The target was sporulation and cell division protein SsgA.

Target sequence: MHRDHSPLRARSAPELVPSLLLDIDQLLDEFTRLPMRARFRFDPDMAAVVTVEFLADRGPSLFWHIGRELLYRGVSSMSGSADVRMWPTLPSERPTSWLLLESEEVEALFELPTGPLTQWLDATYRIVPAEREMDGLDWDGFLRELLDDAPGTPSE

Starting nanobody, numbered sequentially along its chain: QVQLQESGGGLVQAGGSLRLSCAASGRTLSNYIMAWFRQTPGKEREFVAAIISTSGRTLYADSVKGRLTISRGNAKNTVSLQMNVLKPDDTAVYYCAAKVWEGGDAYNYWGQGTQVTVSS

The predicted pose of the binder on its target:
């Protein structure tokens, strides 16, 4: 009985769901919008979160881990709390949502088109349904990190 | 920086119940997985249960399924472990752990542990 591997498993981290490159706007103030792009990536081994890279023309890229369900709910209703909030704008033929990021170092407001995002999120849920989000977590790896004297961190 | 503090451990007779709590302090957390691990002397720590903060979805080790229940606590950023029908084999130090995503980074935290002792 083969317990460890499928014959079709790739050696590198293949993208079962290709990344989404989405045109968005950052609202810098009530009169100023900065067009930019964001790249959404899904790792089935960390299915509860999506990695979002904000690709600004000026300055460094900004990366955030955002809850997958937070994004999904934010297409149609208020979602999130604390450092990530998302909610729909007014209804239109091309629906969008506001995404607000707030941390000690970042405060940024984005408007995202939600049609392509919803299609992409649906693809991620076909690969890892919500009820299986914990199946890919590497608890052995998590435990090993915490039990080793991690670089720069005492074991206490 | 986040600090985890367990509470609720103690001595209980076999068949009894305890409720453990884990509270995260230091800053507000929005996106995390919180988990319980346990360790008996001379053995490696073992996974007990986990919960995703945003959805409330849970996972259990087979050895505790049906007897232990992880849930969100009443206070913000608090998780509880309800332990029923306790057996002497459940005697261990119980550790709370969290994997926290904030911005572009991921962080792992441990609590200091709370002793649970189940007498026969």
């Amino acid at each position: 009985m083969h317990r460890d591997h499928s014959p079709l498993r790739a050696r590198s981290a293949p993208e079962l769901v290709p990344s989404l490159l989405l045109d968005i706007d950052q609202l810098l103030d009530e009169f100023t919008r900065l067009p930019m792009r964001a790249r959404f990536r899904f790792d089935p081994d960390m299915a509860a979160v999506v990695t979002v890279e904000f690709l600004a023309d000026r300055g460094p890229s900004l990366f955030w881990h955002i809850g997958r369900e937070l994004l999904y709910r934010g297409v149609s209703s208020m979602s999130g709390s604390a450092d990530v909030r998302m909610w729909p704008t007014l209804p239109s033929e091309r629906p969008t949502s506001w995404l607000l990021l707030e941390s000690e170092e970042v405060e940024a407001l984005f408007e995202l088109p939600t049609g392509p995002l919803t299609q992409w999120l649906d693809a991620t849920y076909r690969i890892v349904p919500a009820e299986r989000e914990m199946d890919g977590l590497d608890w052995d790896g998590f435990l090993r990190e915490l039990l080793d004297d991690a670089p720069g961190t005492p074991s206490e | 920086q986040v600090q985890l503090q367990e509470s609720g451990g103690g001595l209980v007779q076999a068949g009894g119940s305890l409720r453990l709590s884990c509270a995260a302090s230091g800053r507000t957390l929005s996106n995390y997985i919180m988990a319980w691990f346990r360790q008996t002397p001379g053995k490696e720590r073992e996974f007990v249960a986990a919960i995703i903060s945003t959805s409330g979805r849970t996972l259990y080790a087979d050895s505790v399924k049906g007897r232990l229940t992880i849930s969100r606590g009443n206070a913000k950023n608090t998780v509880s472990l309800q332990m029923n029908v306790l057996k002497p084999d459940d005697t261990a130090v119980y550790y709370c752990a969290a994997k926290v995503w904030e911005g572009g980074d991921a962080y792992n935290y441990w609590g200091q542990g709370t002793q649970v002792t189940v007498s026969s």

All structures and binding outcomes here were predicted by computation, and none was measured in an assay.

## Mutant 1: Asn108Asp

The predicted outcome of Asn108Asp was weaker binding to the target. In the starting binder, Asn108 of CDR3 rested against target Leu146. The mutant could not be placed reliably, so its contacts were unknown. The new negative charge may have been unwelcome near target Glu145 in this sequence background. The change was dropped.

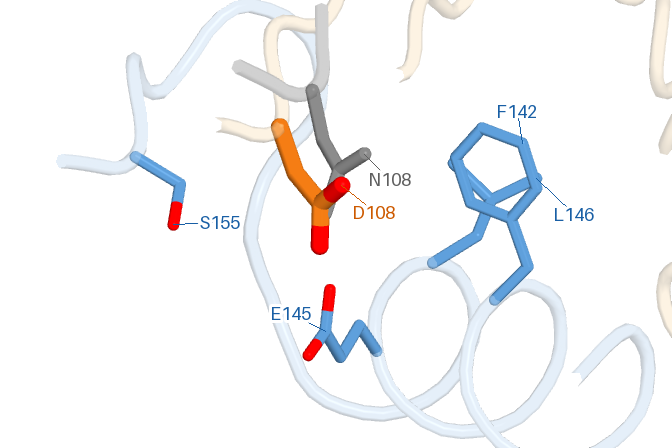
Asn108Asp is shown with the old side chain in gray, the new one in orange, and target residues including Phe142, Glu145 and Leu146 in blue. In every panel, a dashed line is a polar contact in that particular model; some don't hold up in repeat predictions, and the text doesn't count them.

## Mutant 2: Ala35Pro

Ala35Pro yielded a binder predicted to grip the target about as firmly as the starting design. Binder Ala35 in CDR1 had no consistent contact, whereas proline reached target Trp139 and Phe142. Elsewhere, binder Arg57 gained contact with target Glu133, and binder Arg45 lost target Leu147. The gains and losses may have cancelled, and alanine stayed.

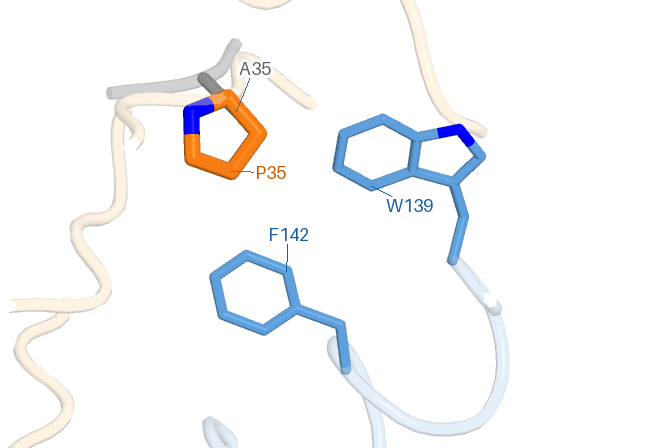
Ala35Pro is shown beside target Trp139 and Phe142, with the old binder laid onto the new pose.

## Mutant 3: Ile51Thr + Lys99Arg + Asp105Leu

Modelling Ile51Thr + Lys99Arg + Asp105Leu suggested poorer binding than that of the starting design. Binder Lys99 had lain against target Phe142, while binder Ile51 and Asp105 only grazed target Met134 and His65, respectively. No dependable pose emerged. Arginine's broader tip may have fitted badly, but the three effects could not be separated. None was kept.

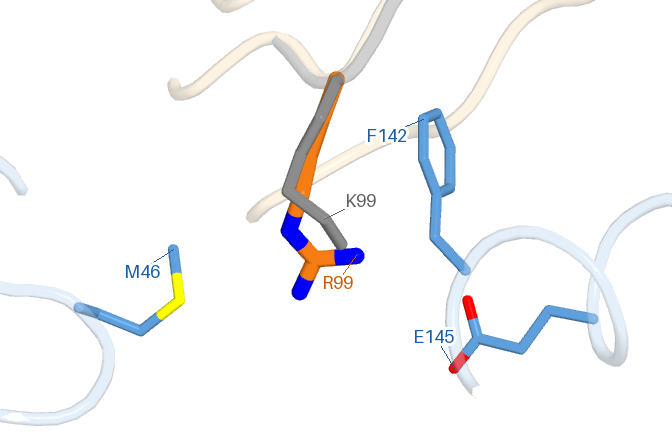
Lys99Arg is laid onto the earlier pose beside target Met46, Phe142 and Glu145.

## Mutant 4: Ser30Ala + Ala50Asp

Ser30Ala + Ala50Asp, applied to the starting design, yielded a looser predicted binder with no trustworthy pose. The first change removed the hydroxyl of binder Ser30, which had hydrogen-bonded to target Asp83. The second put a carboxylate, costly to bury, where binder Ala50 had met target Trp139. Either could have been responsible, and both were discarded.

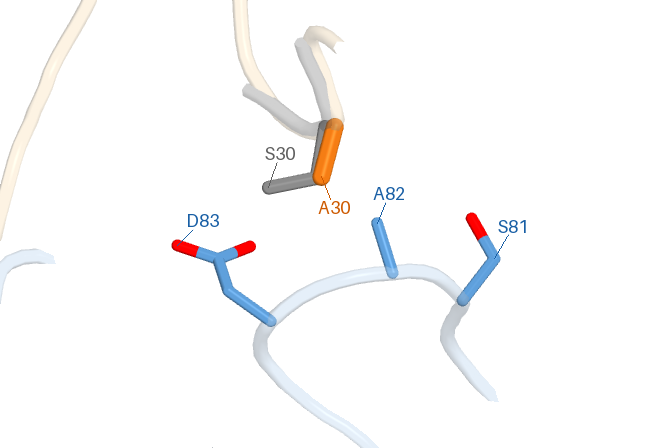
Ser30Ala is laid onto the earlier pose beside target Ser81, Ala82 and Asp83.

## Mutant 5: Ile51Val + Thr54Arg + Lys99Leu

When Ile51Val + Thr54Arg + Lys99Leu was introduced, the modelled complex was weaker and its geometry uncertain. Binder Thr54 had skimmed target Arg73, so arginine there risked charge repulsion. Binder Lys99, a partner of target Phe142, lost its charge, and binder Ile51, marginal to the interface, was shortened. No single cause was isolated, and the starting design remained the best so far.

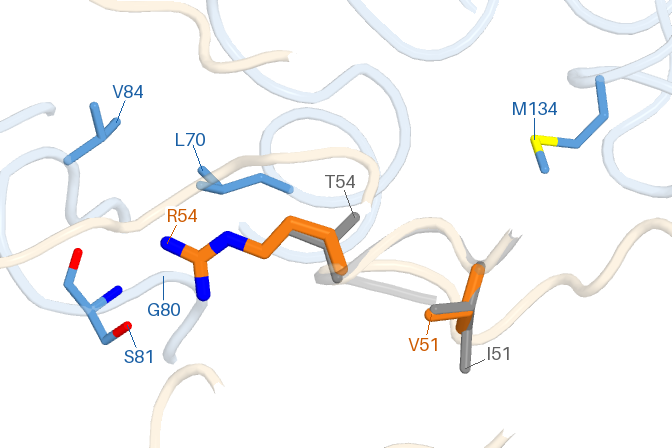
Thr54Arg and Ile51Val are laid onto the earlier pose with target Leu70, Ser81, Val84 and Met134.

## Mutant 6: Glu102Tyr

The predicted outcome of Glu102Tyr for engagement of the target was an improvement. Binder Glu102 in CDR3 had only brushed target Asp83. Tyrosine packed against target Asp83 and Ser103 and hydrogen-bonded to the backbone of target Glu104. Binder Arg27 also gained a salt bridge to that glutamate, and binder Ser30 a backbone hydrogen bond to target Asp83. A neutral ring probably suited this acidic patch better than another carboxylate. The change was carried forward.

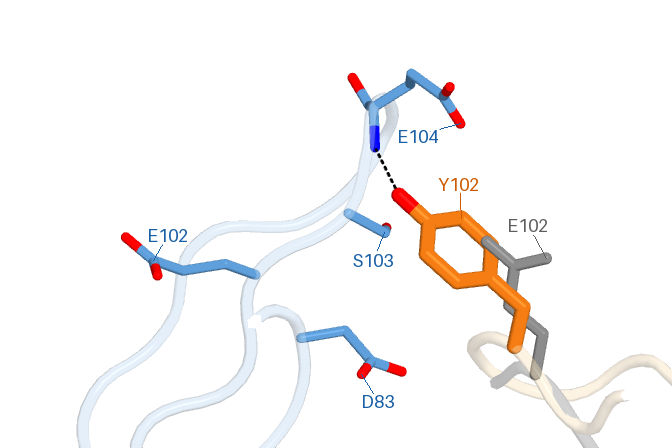
Binder Glu102Tyr is shown with the target's Asp83, Glu102, Ser103 and Glu104.

## Mutant 7: Asn31Thr

The computed outcome of Asn31Thr was a gain in binding over mutant 6. Binder Asn31 in CDR1 had hydrogen-bonded to the backbone of target His65, while threonine made only glancing contact with target Val49, Ile66 and Gly67. However, binder Gly104 gained a backbone hydrogen bond to target His65, so the shorter side chain may have let CDR3 settle against that strand. Threonine was kept.

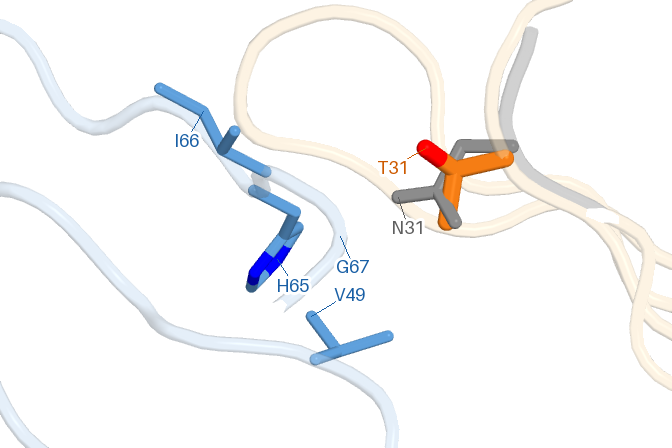
Asn31Thr is shown with target Val49, His65, Ile66 and Gly67.

## Mutant 8: Gly104Ile

Gly104Ile yielded a binder expected to grip the target far less firmly than the best design so far. Binder Gly104 had made backbone hydrogen bonds with Phe63 and His65 in a target strand. Isoleucine still touched Phe63, but those bonds were gone. Close pairing with the strand probably relied on glycine's small size and flexibility. Glycine was retained.

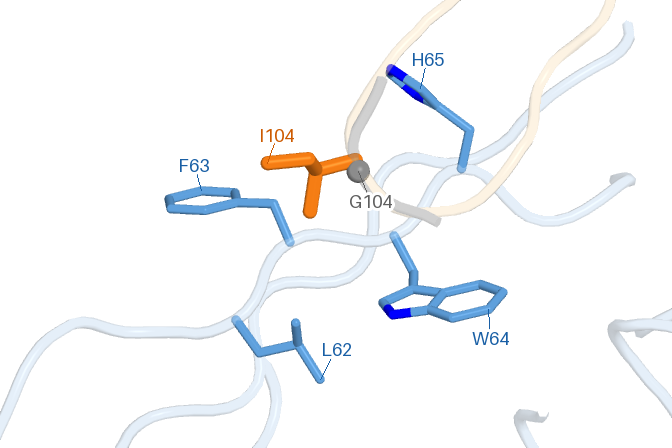
Gly104Ile is shown with target Leu62, Phe63, Trp64 and His65.

## Mutant 9: Gly103Ile

Modelling Gly103Ile suggested much poorer binding. Binder Gly103 had been hydrogen-bonded, backbone to backbone, with target His65. Isoleucine exchanged that bond for contacts with target Trp64 and Val106. As at the neighbouring position, hydrophobic contact apparently could not replace main-chain pairing, and the change was dropped.

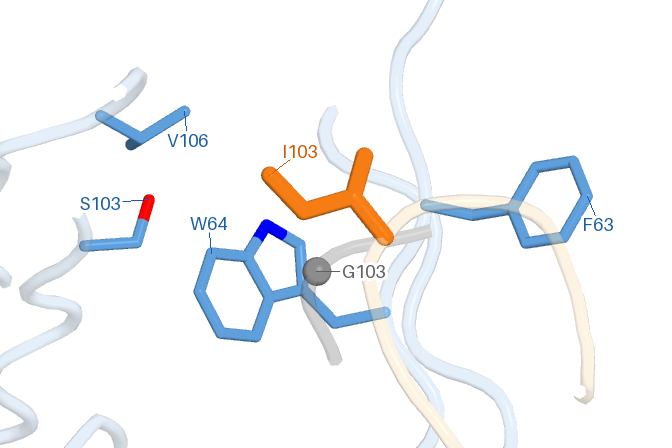
Gly103Ile is shown with target Phe63, Trp64, Ser103 and Val106.

## Mutant 10: Thr54Ile

Thr54Ile, applied to mutant 7, yielded a looser binder in the prediction. Binder Thr54 in CDR2 had lightly touched target Gly67, Glu69 and Arg73. Isoleucine instead met target Val49, and the pose shifted. Binder Tyr32 picked up target Met46, Ala47 and Val49, but binder Arg27 lost its salt bridge to target Glu104, and binder Ser30 its hydrogen bonds to target Asp83. Those polar links seemed worth more than the new contacts, and threonine stayed.

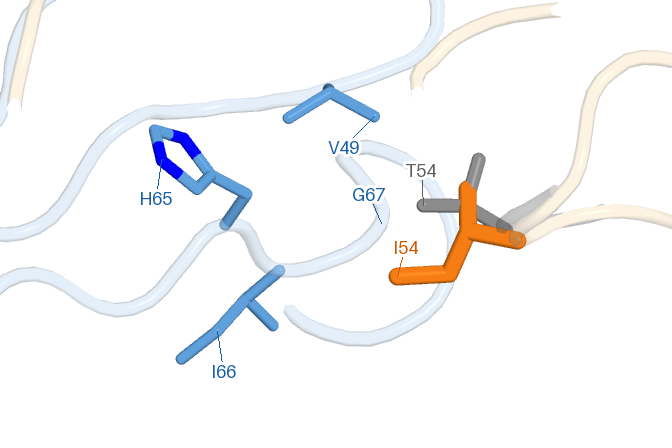
Thr54Ile is shown with target Val49, His65, Ile66 and Gly67, with the old binder laid onto the new pose.

## Mutant 11: Arg57Ser + Asn108Asp

When Arg57Ser + Asn108Asp was introduced, the modelled complex was tighter. Binder Ser57 kept arginine's hydrogen bond to the backbone of target Ala130 but gave up target Glu131. Binder residue 108 exchanged target Leu146 and Asp149 for Phe142, despite the like charge of target Glu145 nearby.

Binder Ala35 and Phe37 gained contact with target Trp139, and binder Ala50 with target Met134, while binder Arg45, Lys99 and Trp110 lost interactions along the target helix. Closer seating around Trp139 may have outweighed those losses. Asn108Asp alone had been unfavourable in mutant 1, so either its effect depended on context or Arg57Ser more than offset it. Both changes were carried forward.

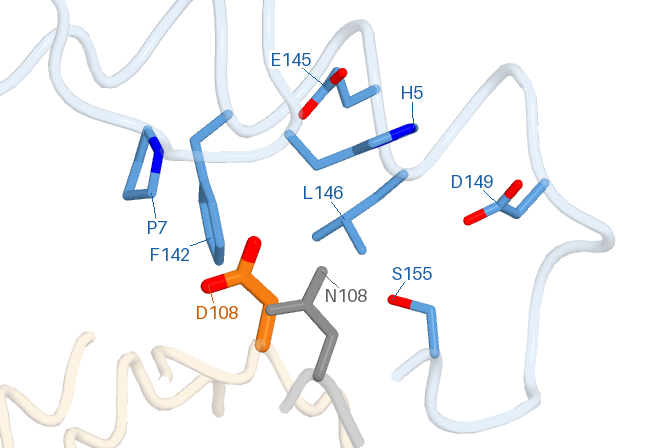
Asn108Asp is shown with target Phe142, Glu145, Leu146 and Asp149.

## Mutant 12: Thr28Met + Ala50Gln + Gly103Leu

The predicted outcome of Thr28Met + Ala50Gln + Gly103Leu for engagement was a large loss, with no reliable pose. The three original binder residues had met target Ala82, the Met134 and Trp139 patch, and the His65 backbone, respectively. Each replacement added bulk. Mutant 9 made the loss of glycine a likely contributor, though it was not isolated here. None was kept.

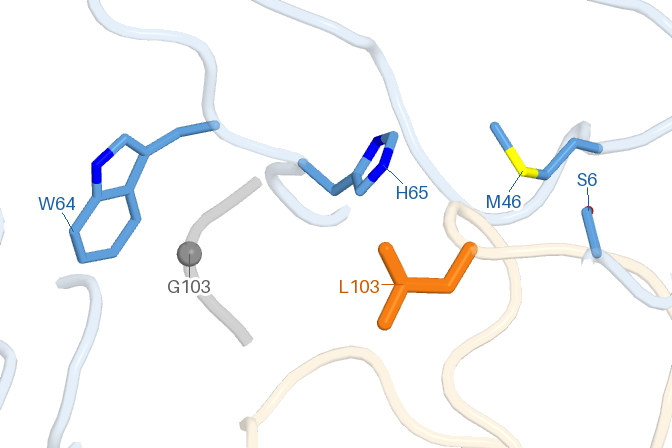
Gly103Leu is laid onto the earlier pose beside target Met46, Trp64 and His65.

## Mutant 13: Thr28Ser + Ile52Asp + Tyr107Lys

The outcome of Thr28Ser + Ile52Asp + Tyr107Lys was a predicted gain in binding over mutant 11. Binder Ser28 still touched target Ala82, and binder position 107 had no consistent contact before or after. Binder Asp52 gave up isoleucine's contacts with target Ala48 and Met134 and lay against the like-charged target Glu133. These local contacts did not explain the gain.

Elsewhere, binder Thr31 gained a hydrogen bond to the backbone of target Gly67, and binder Thr54 and Ser57 reached target Leu70 and Glu133, respectively, although binder Ala50 lost target Met134. This rearrangement may have helped, but no one change could be credited. All three were kept.

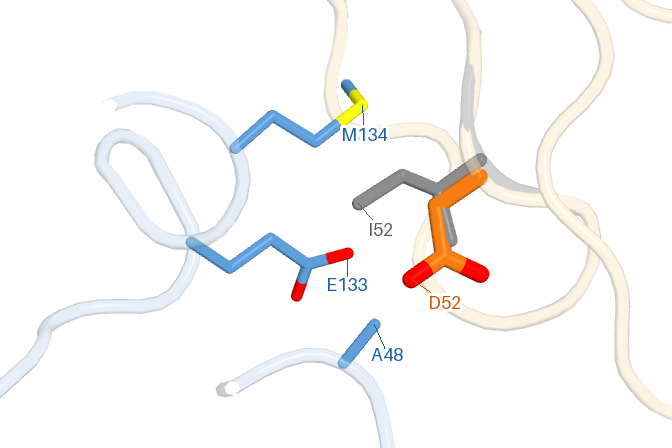
Ile52Asp is shown with target Ala48, Glu133 and Met134.

## Mutant 14: Ser28Asn + Ser57Asn + Tyr102Phe

Ser28Asn + Ser57Asn + Tyr102Phe yielded a binder predicted to grip less firmly than the best design so far. Binder Asn28 only grazed target Ala82 and Asp83, and binder Asn57 kept the bond to target Ala130 but lost target Glu133. Binder Phe102 packed as tyrosine had but, lacking the hydroxyl, made no hydrogen bond to target Glu104. The salt bridge from binder Arg27 also disappeared. This hinted that the hydroxyl mattered, though the other changes could have contributed. The set was dropped.

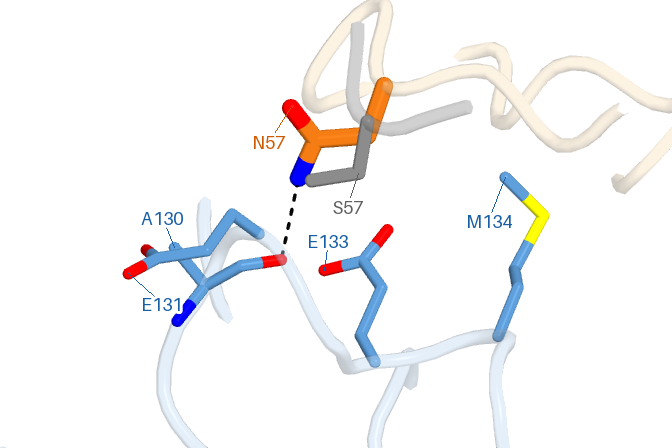
Ser57Asn is shown with target Ala130, Glu131, Glu133 and Met134.

## Mutant 15: Leu29Asp + Thr31Ile

Modelling Leu29Asp + Thr31Ile suggested far poorer binding. Binder Leu29 had skimmed the target loop from Ser81 to Asp83, and aspartate lay against its Ala82, bringing negative charge to an already acidic region. Binder Ile31 lost threonine's hydrogen bond to target Gly67. Binder Phe37, Asp52 and Gly103 also lost their links to target Trp139, Glu133 and His65, respectively, suggesting a broad disturbance that either change could have started. Neither was kept.

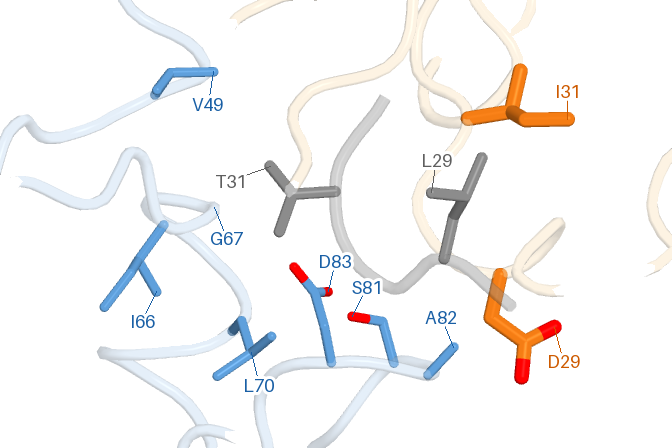
Leu29Asp and Thr31Ile are shown with target Val49, Gly67, Ala82 and Asp83.

## The best design

Mutant 13 was the best overall and was predicted to bind far better than the starting nanobody, with a confidently modelled interface. It carried Thr28Ser + Asn31Thr + Ile52Asp + Arg57Ser + Glu102Tyr + Tyr107Lys + Asn108Asp.

Final sequence: QVQLQESGGGLVQAGGSLRLSCAASGRSLSTYIMAWFRQTPGKEREFVAAIDSTSGSTLYADSVKGRLTISRGNAKNTVSLQMNVLKPDDTAVYYCAAKVWYGGDAKDYWGQGTQVTVSS

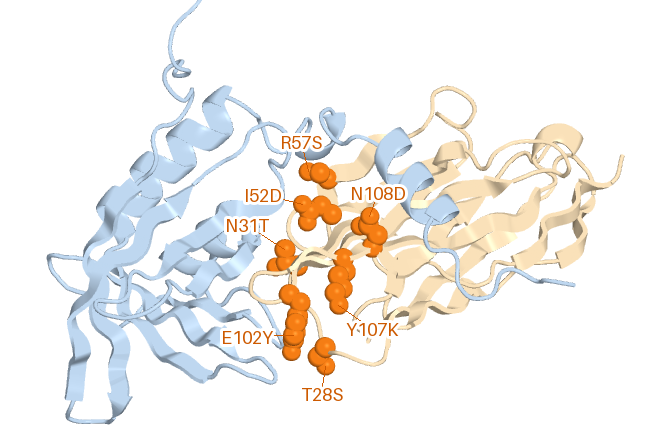
The final complex is shown with the target in pale blue, the binder in pale orange, and side chains that differ from the start as orange spheres.

## What the predictions favoured

The predictions favoured glycine at binder positions 103 and 104, pairing with the target strand at Phe63 and His65. At the target's acidic Asp83 and Glu104, they favoured a hydrogen-bonding aromatic, binder Tyr102, supported by positive Arg27 and polar Ser30. Small hydroxyl side chains suited binder positions 31 and 54, and perhaps 28 and 57. The target's hydrophobic Met134, Trp139, Phe142, Leu143 and Leu146 were covered largely by nonpolar binder residues: aromatic Phe37, Phe47 and Trp110, aliphatic Ile33 and Leu59, and alanines at 35, 50 and 97.

The clearest things to avoid in the binder were bulk at 103 or 104, isoleucine at 54 and glutamate at 102. Replacing Lys99, putting a larger polar residue at 50, and introducing Asp29 or Ile31 were also disfavoured, but that evidence came only from combined changes.